# Mutating a helical minibinder against a phosphopantetheine-binding protein

The binder covered a largely helical face of a phosphopantetheine-binding protein from Xanthomonadaceae, where exposed hydrophobic side chains lay beside a run of acidic ones. All structures and binding effects described here were computed, and none should be taken as an experimental finding.

Target sequence: MSEDIGTIINSFIANYAGVPAESLADPDVRLDSLNIDSLGVVELLFDIEEKYAVHIDDPLQLKDLTLQELHAMVAELIERKAAEIPPAETIASAVSAGTAPAQV

Starting binder sequence: HDWKRSWRDFKRRFIRRFEGFTSETYQEVLRLTDNFIAFADRIERLYGAGTPEAERILREQDEKVVLRIWDLMRKVQRERRAAQ

The two are predicted to dock like this:
Amino acid sequence: MSEDIGTIINSFIANYAGVPAESLADPDVRLDSLNIDSLGVVELLFDIEEKYAVHIDDPLQLKDLTLQELHAMVAELIERKAAEIPPAETIASAVSAGTAPAQV
Amino acid sequence: HDWKRSWRDFKRRFIRRFEGFTSETYQEVLRLTDNFIAFADRIERLYGAGTPEAERILREQDEKVVLRIWDLMRKVQRERRAAQ
Repeated sequence: MSEDIGTIINSFIANYAGVPAESLADPDVRLDSLNIDSLGVVELLFDIEEKYAVHIDDPLQLKDLTLQELHAMVAELIERKAAEIPPAETIASAVSAGTAPAQV
Repeated sequence: HDWKRSWRDFKRRFIRRFEGFTSETYQEVLRLTDNFIAFADRIERLYGAGTPEAERILREQDEKVVLRIWDLMRKVQRERRAAQ
């Protein structure tokens, strides 16, 4: 069972904003409405980059995002990175099994 | 906004994050942080803490320095990993 990315990101935000994670349940909350400054945003993104091995180019524009928009951005970066790992072995195995399909 | 407290808190977190490591890049982050704190103190004494003038000047400077901090922190991490 993989952990929910939004839950993990919210735990980082709660840490830097000094609030309980439960207070971050509303996905429409904006980062700039929290007690998190530009340095806290930088550290948040640094932790996300470390956790998921992704690259984020512009930390200052993220202050204007809602929690939902931040979660979506990170999820997209992770999906893009995961797509770089070729599933060729899995596809090749499935193709070999599918070449002798039971439906015939 | 409490600019000096914010940047002092960041400085403590940065030192803790890279505990046991130093480099020219690491020292540059400390220098930029200390320089911002001194600048914020000067601006707040000149215009008054929390005034629109002080807040505008410090927000503009904060944004510039934070981008530099962002680049340098990633470089510090690369240097630390290479030293391990």

The 84-residue binder met this surface with helices 1 and 3. On the target side, L39, V42, L45, F46, P59 and L60 formed the nonpolar patch, bordered by D37, E43, D47, E49 and E50. Each candidate was built on the running best and compared with it. Mutations always refer to the binder.

## Candidate 1: W7Y and W70L

In helix 1, W7 rested on target L39. In helix 3, W70 spread across target V42, L45, F46, E49, I56 and P59. Predicted binding improved, and this became the running best.

Y7 kept L39, while L70 covered only V42, L45 and P59. Binder V66 gained V42, and binder R74 left F46 and H55, now engaging target E49 and the I56 backbone. Leucine may have fitted more comfortably than the bulky indole, though neither mutation was tested alone.

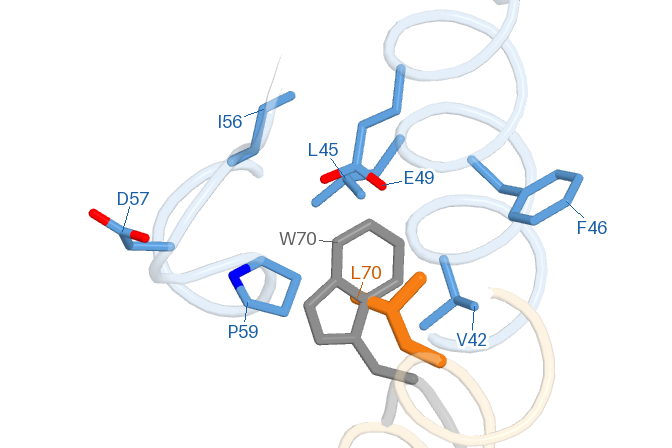
W70L beside target V42, L45, F46, E49, I56 and P59, with the old side chain gray, the new one orange and target residues blue. These views use one predicted model apiece and draw its polar contacts as dashes; only those that persist from model to model count as bonds in the text.

## Candidate 2: F10L, R17E and F18W

Binder F10 lay against target L39 and E43, and F18 against F46. R17 formed salt bridges with target E43 and D47, hydrogen-bonded to Y16 and leaned on F46. The calculation strongly disfavored the candidate.

L10 and W18 retained their partners, but E17 held none, although binder R13 picked up Y16 and D47. Placing a carboxylate by the target's acids was the likeliest cost.

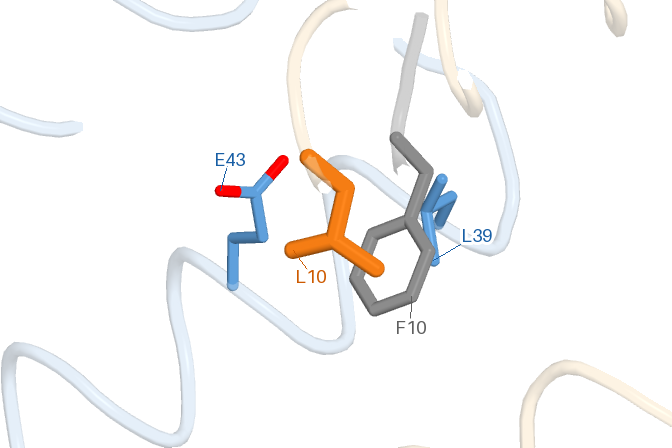
F10L with target L39 and E43.

## Candidate 3: E63M and R74Q

E63 lay along target L60, and R74 paired with target E49 while hydrogen-bonding to the I56 backbone. Predicted binding was reduced.

M63 only grazed L60, and binder F18 lost F46. Q74 contacted F46 and hydrogen-bonded to E49, but that neutral bond probably could not replace both the salt bridge and the backbone link.

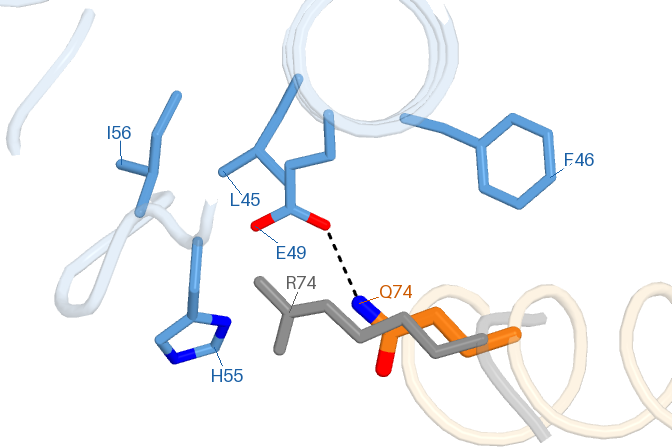
R74Q among target L45, F46, E49, H55 and I56.

## Candidate 4: V66T, M73V and Q77R

V66 sat against target S38, L39 and V42. M73 and Q77 both touched target F46, and Q77 also contacted and hydrogen-bonded to E50. This set was disfavored by the calculation.

T66 lost V42, V73 stayed on F46, and R77 kept F46 while trading E50 for a salt bridge to E49. A hydroxyl in the nonpolar patch, or the shorter side chain at 73, may have outweighed the new ion pair.

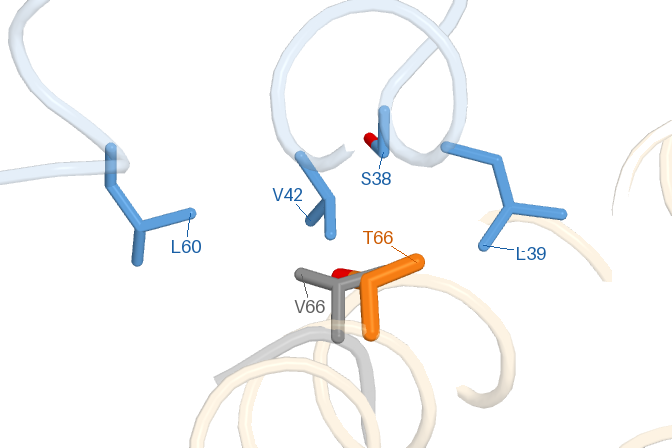
V66T with target S38, L39, V42 and L60.

## Candidate 5: W3F, K11R and Q77S

Neither W3 nor K11 had a steady partner on the target, whereas Q77 engaged F46 and E50. The calculation favored this candidate, which took over as the running best.

F3 and R11 also stayed clear of the target. S77 preserved the F46 contact and the hydrogen bond to E50, perhaps with less flexibility to give up than glutamine. The contacts did not account for the gain, and any of the mutations could have contributed.

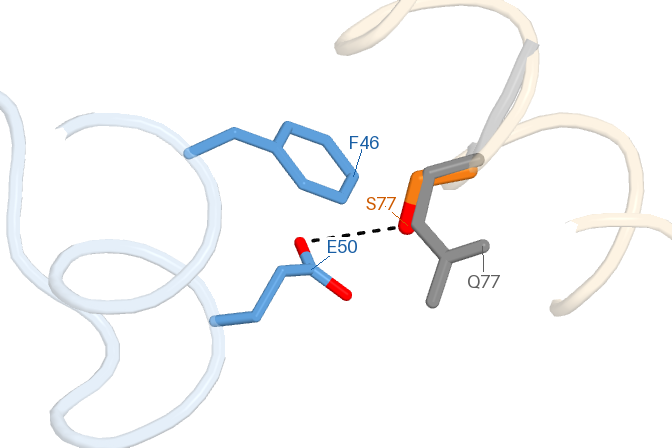
Q77S next to target F46 and E50.

## Candidate 6: Y7F, L46E and L70M

Y7 touched target L39, and L70 touched V42, L45 and P59. The binder's own L46, in helix 2, made no lasting target contact. Predicted binding fell.

F7 and M70 kept the same partners, E46 found none, and binder I69 gained L39. Contacts offered no explanation, but methionine's flexibility or a disturbance of helix 2 by glutamate could have been responsible.

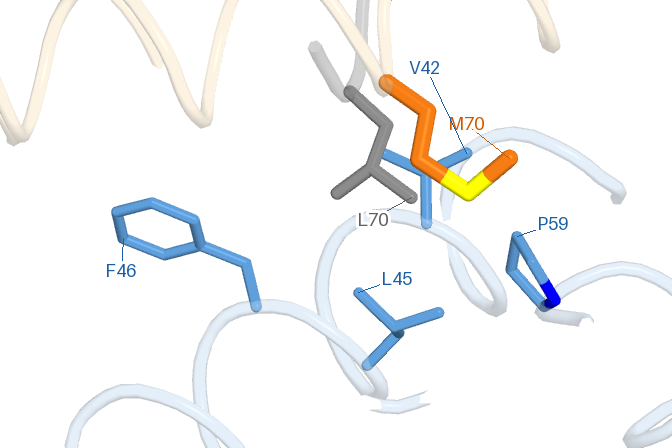
L70M against target V42, L45, F46 and P59.

## Candidate 7: S6R and M73G

S6 hydrogen-bonded to target D37, and M73 covered target F46. The result was a large drop in predicted binding.

R6 made a salt bridge with D37, but G73 scarcely reached F46, which binder F18 and S77 also lost. Binder R17 exchanged E43 for E50. Glycine probably left the aromatic ring exposed and may have loosened helix 3.

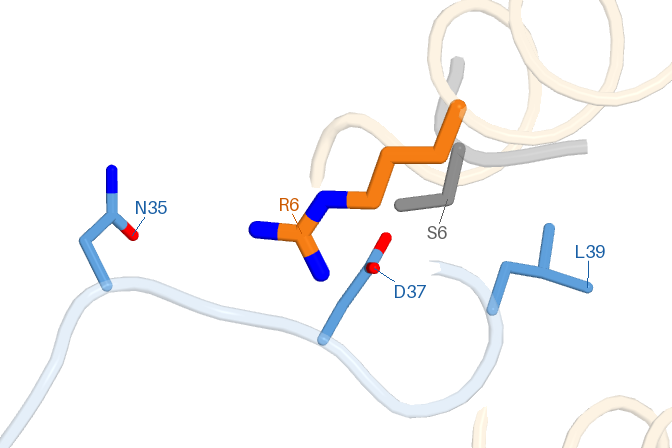
S6R near target N35, D37 and L39.

## Candidate 8: T25D, T33V and Q61L

T25 and T33 in helix 2, and Q61 in helix 3, all lacked steady target contacts. Predicted binding was essentially unchanged, so the running best stood.

The replacements made no contacts either, consistent with tolerant positions outside the interface.

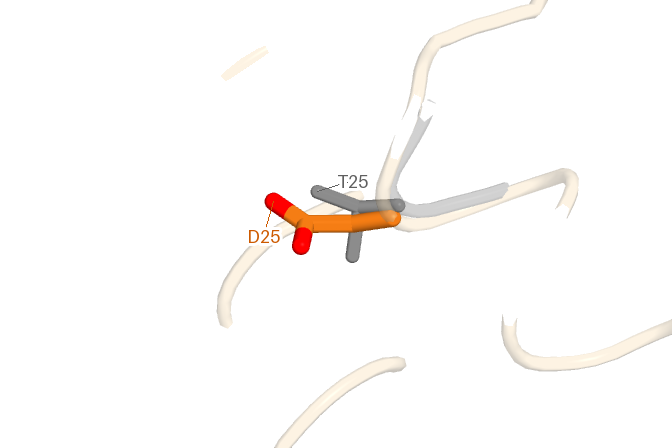
T25D, with no target residue near enough to be drawn.

## Candidate 9: Y7S, F10N and L67M

Y7 and F10 shared target L39, F10 also met E43, and L67 lay over target P59 and L60. Predicted binding was sharply reduced.

S7 lost the target and N10 kept only L39, while M67 retained both partners. Binder F14 gained L39, but R13 lost its packing against E43 and F18 left F46. Exchanging both rings for small polar groups likely removed much of helix 1's hydrophobic grip.

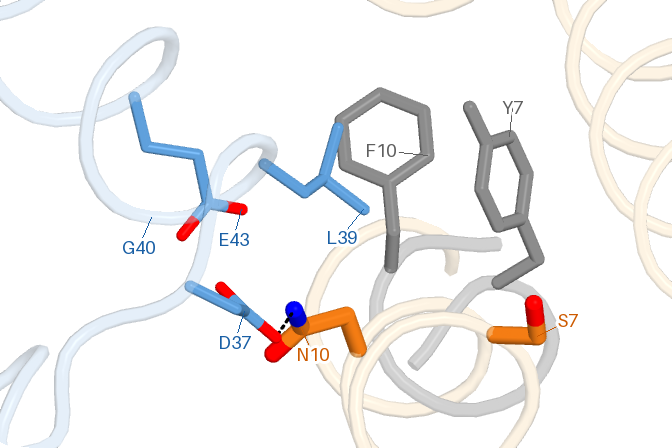
F10N and Y7S with target D37, L39, G40 and E43.

## Candidate 10: Y7F and L67M

Here Y7, on target L39, and L67, on target P59 and L60, were mutated with F10 intact. The calculation showed no real preference, and the running best was retained.

F7 held L39, and M67 held P59 alone. The tyrosine hydroxyl thus seemed dispensable. The result also pointed to the other mutations in candidates 6 and 9 as the source of those losses.

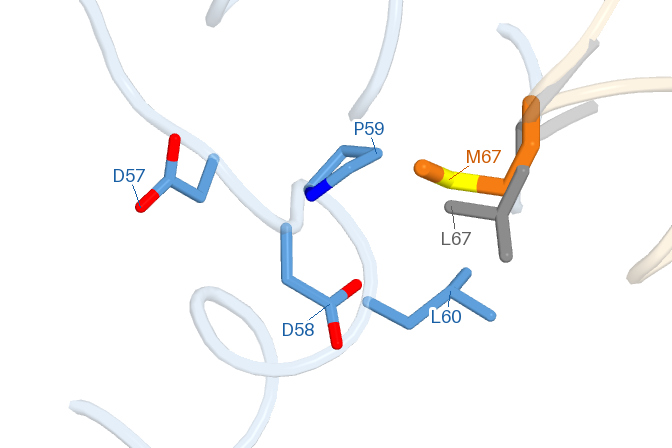
L67M beside target D57, D58, P59 and L60.

## Candidate 11: R13E, R17Q and I69M

R13 lay against target E43 and paired with its charge, R17 engaged Y16, E43, F46 and D47, and I69 brushed L39. The candidate was heavily disfavored by the calculation.

E13 brought a like charge close to E43, which Q17 hardly reached, and M69 remained marginal at L39. Binder V66 lost L39, and L70 lost L45. Repulsion in place of salt bridges plausibly unsettled the wider interface.

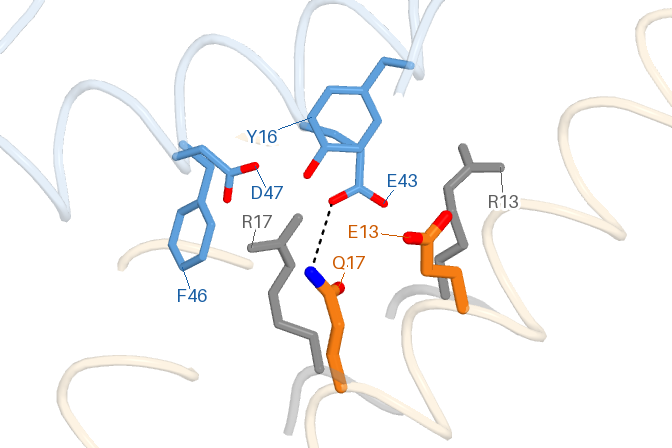
R17Q and R13E facing target Y16, E43, F46 and D47.

## Candidate 12: R13L, R17V and R74S

These arginines supplied the salt bridges to target E43 (R13 and R17), D47 (R17) and E49 (R74). Replacing them reduced predicted binding.

None of the new side chains held a steady contact, and the binder adopted a different pose. The charges had probably helped to orient it, though the shift made individual effects hard to read.

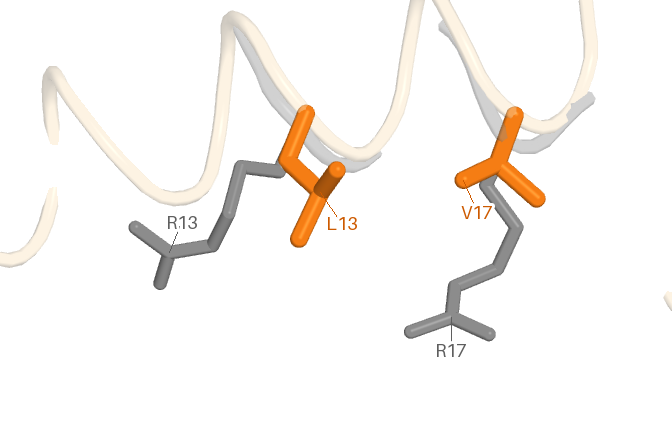
R17V and R13L, with the old binder laid onto the new pose and no target residue close enough to be drawn.

## Candidate 13: R17V, L67V and S77R

R17 reached target Y16, E43, F46 and D47, L67 covered P59 and L60, and S77 met F46 and E50. Predicted binding dropped steeply.

V17 had no steady partner and V67 kept only L60. R77 stayed on F46 and formed salt bridges with E49 and E50, yet extra charge pairing there apparently could not offset the losses elsewhere.

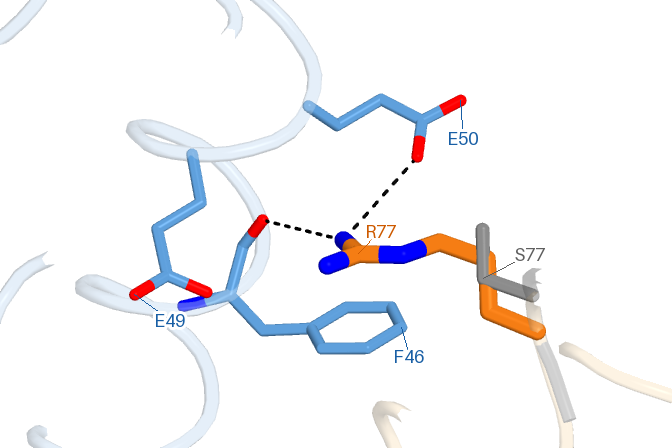
S77R with target F46, E49 and E50.

## Candidate 14: Y7Q and R13W

Y7 rested on target L39, and R13 made its salt bridge with target E43. The calculation disfavored the pair.

Q7 still touched L39, W13 lay against Y16 and E43, and binder M73 gained V42. However, binder R17 lost its bonds to Y16 and E43. The indole may have crowded its neighbor, leaving E43 without a charged partner.

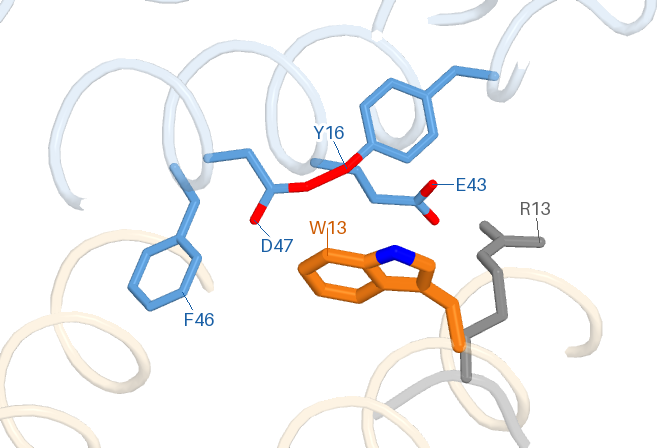
R13W among target Y16, E43, F46 and D47.

## Candidate 15: Y7K, R13V and L67I

The original side chains contacted target L39 (Y7), E43 (R13), and P59 and L60 (L67). Predicted binding declined.

K7 remained on L39, joined by binder I69. V13 touched E43 without a charge to offer, and I67 missed P59, as valine had. The lost salt bridge, the lost ring and the branched shape at 67 were all plausible costs.

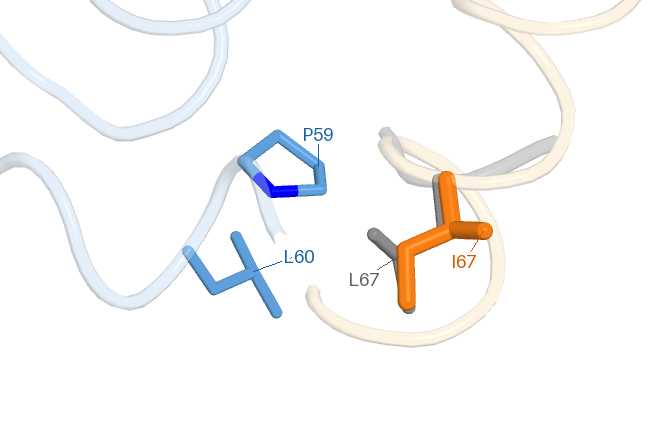
L67I beside target P59 and L60.

## Candidate 16: L67N and L70M

Both leucines touched target P59, with L67 extending to L60 and L70 to V42 and L45. This combination lowered predicted binding.

M70 added F46, but N67 only skimmed D58, P59 and L60. A polar amide probably suited this greasy spot poorly, although L70M had also appeared in the disfavored candidate 6.

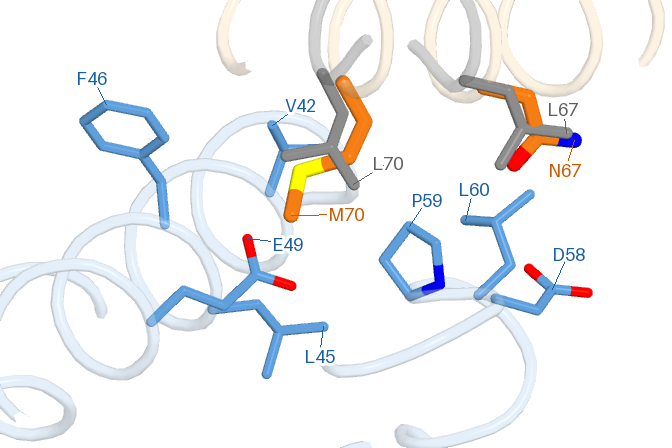
L70M and L67N with target V42, L45, F46, E49, D58, P59 and L60.

## Candidate 17: V66A and I69V

V66 contacted target S38, L39 and V42, while I69 lay at the edge of L39. Predicted binding stayed about level, and the mutations were not carried forward.

A66 gave up L39 as V69 took it on, suggesting compensation. Binder H1 gained hydrogen bonds to target N35 and D37, while R17 lost Y16 and F18 lost F46.

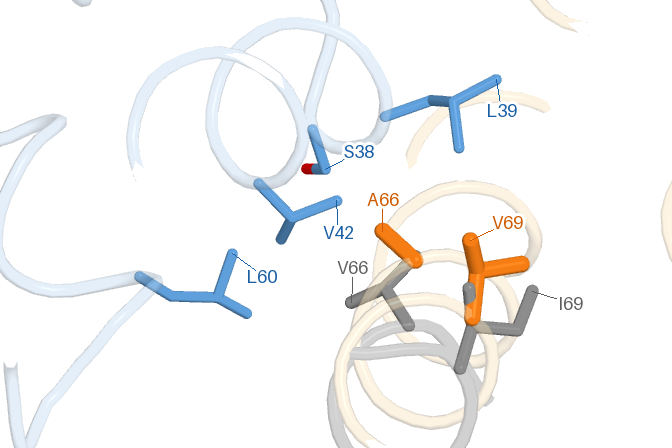
V66A and I69V with target S38, L39, V42 and L60.

## Candidate 18: R13K and I69K

R13 both lay against target E43 and formed a salt bridge with it, and I69 made glancing contact with L39. The calculation favored the running best over this candidate.

K13 preserved the salt bridge but not the packing, K69 contacted L39, and binder H1 hydrogen-bonded to D37. Arginine's broad guanidinium group may have mattered, or lysine may have been unwelcome beside the nonpolar L39.

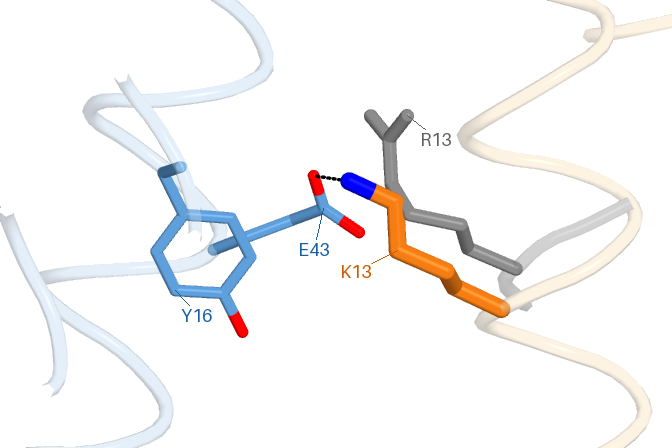
R13K near target Y16 and E43.

## Candidate 19: R74A and R81N

R74 held target E49 and the I56 backbone, and R81 paired with target E50. Predicted binding was greatly reduced.

A74 made only faint contact with F46, and N81 had no steady partner. Helix 3 thus lost its salt bridges, which had likely anchored its C-terminal end.

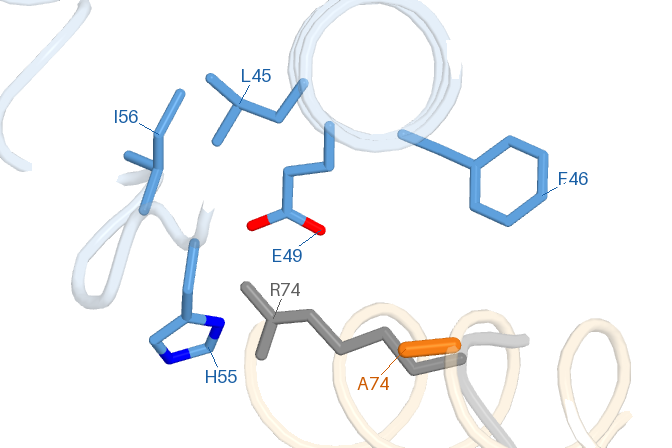
R74A with target L45, F46, E49, H55 and I56.

## The best design and what the target wanted

Candidate 5 was the overall best, carrying W3F, W7Y, K11R, W70L and Q77S. Its modelled interface was confident, and its predicted binding was much improved over the start.

Final binder sequence: HDFKRSYRDFRRRFIRRFEGFTSETYQEVLRLTDNFIAFADRIERLYGAGTPEAERILREQDEKVVLRILDLMRKVSRERRAAQ

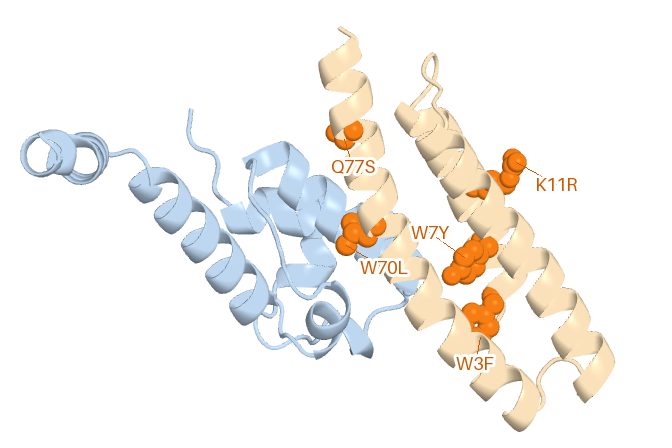
The final complex, with the target pale blue, the binder pale orange and side chains that differ from the start as orange spheres.

The predictions favored a hydrophobic center flanked by arginines, though grouped mutations left each position's share an inference. In the center, they favored aromatic rings at binder 7 and 10 over target L39, leucine at 70 against V42, L45 and P59, and leucine or methionine at 67 by P59. A small nonpolar side chain suited 66, and M73 and F18 covered target F46.

Around the rim, they favored R13 and R17 facing target E43 and D47, R74 at E49 and the I56 backbone, and R81 at E50. Every candidate that replaced any of these was disfavored. Serines at binder 6 and 77 sufficed for hydrogen bonds to D37 and E50, and candidates with arginine there fared worse despite new salt bridges.

The changes to avoid, by these predictions, were acidic or neutral replacements for the rim arginines, polar side chains over the hydrophobic patch, and glycine at 73.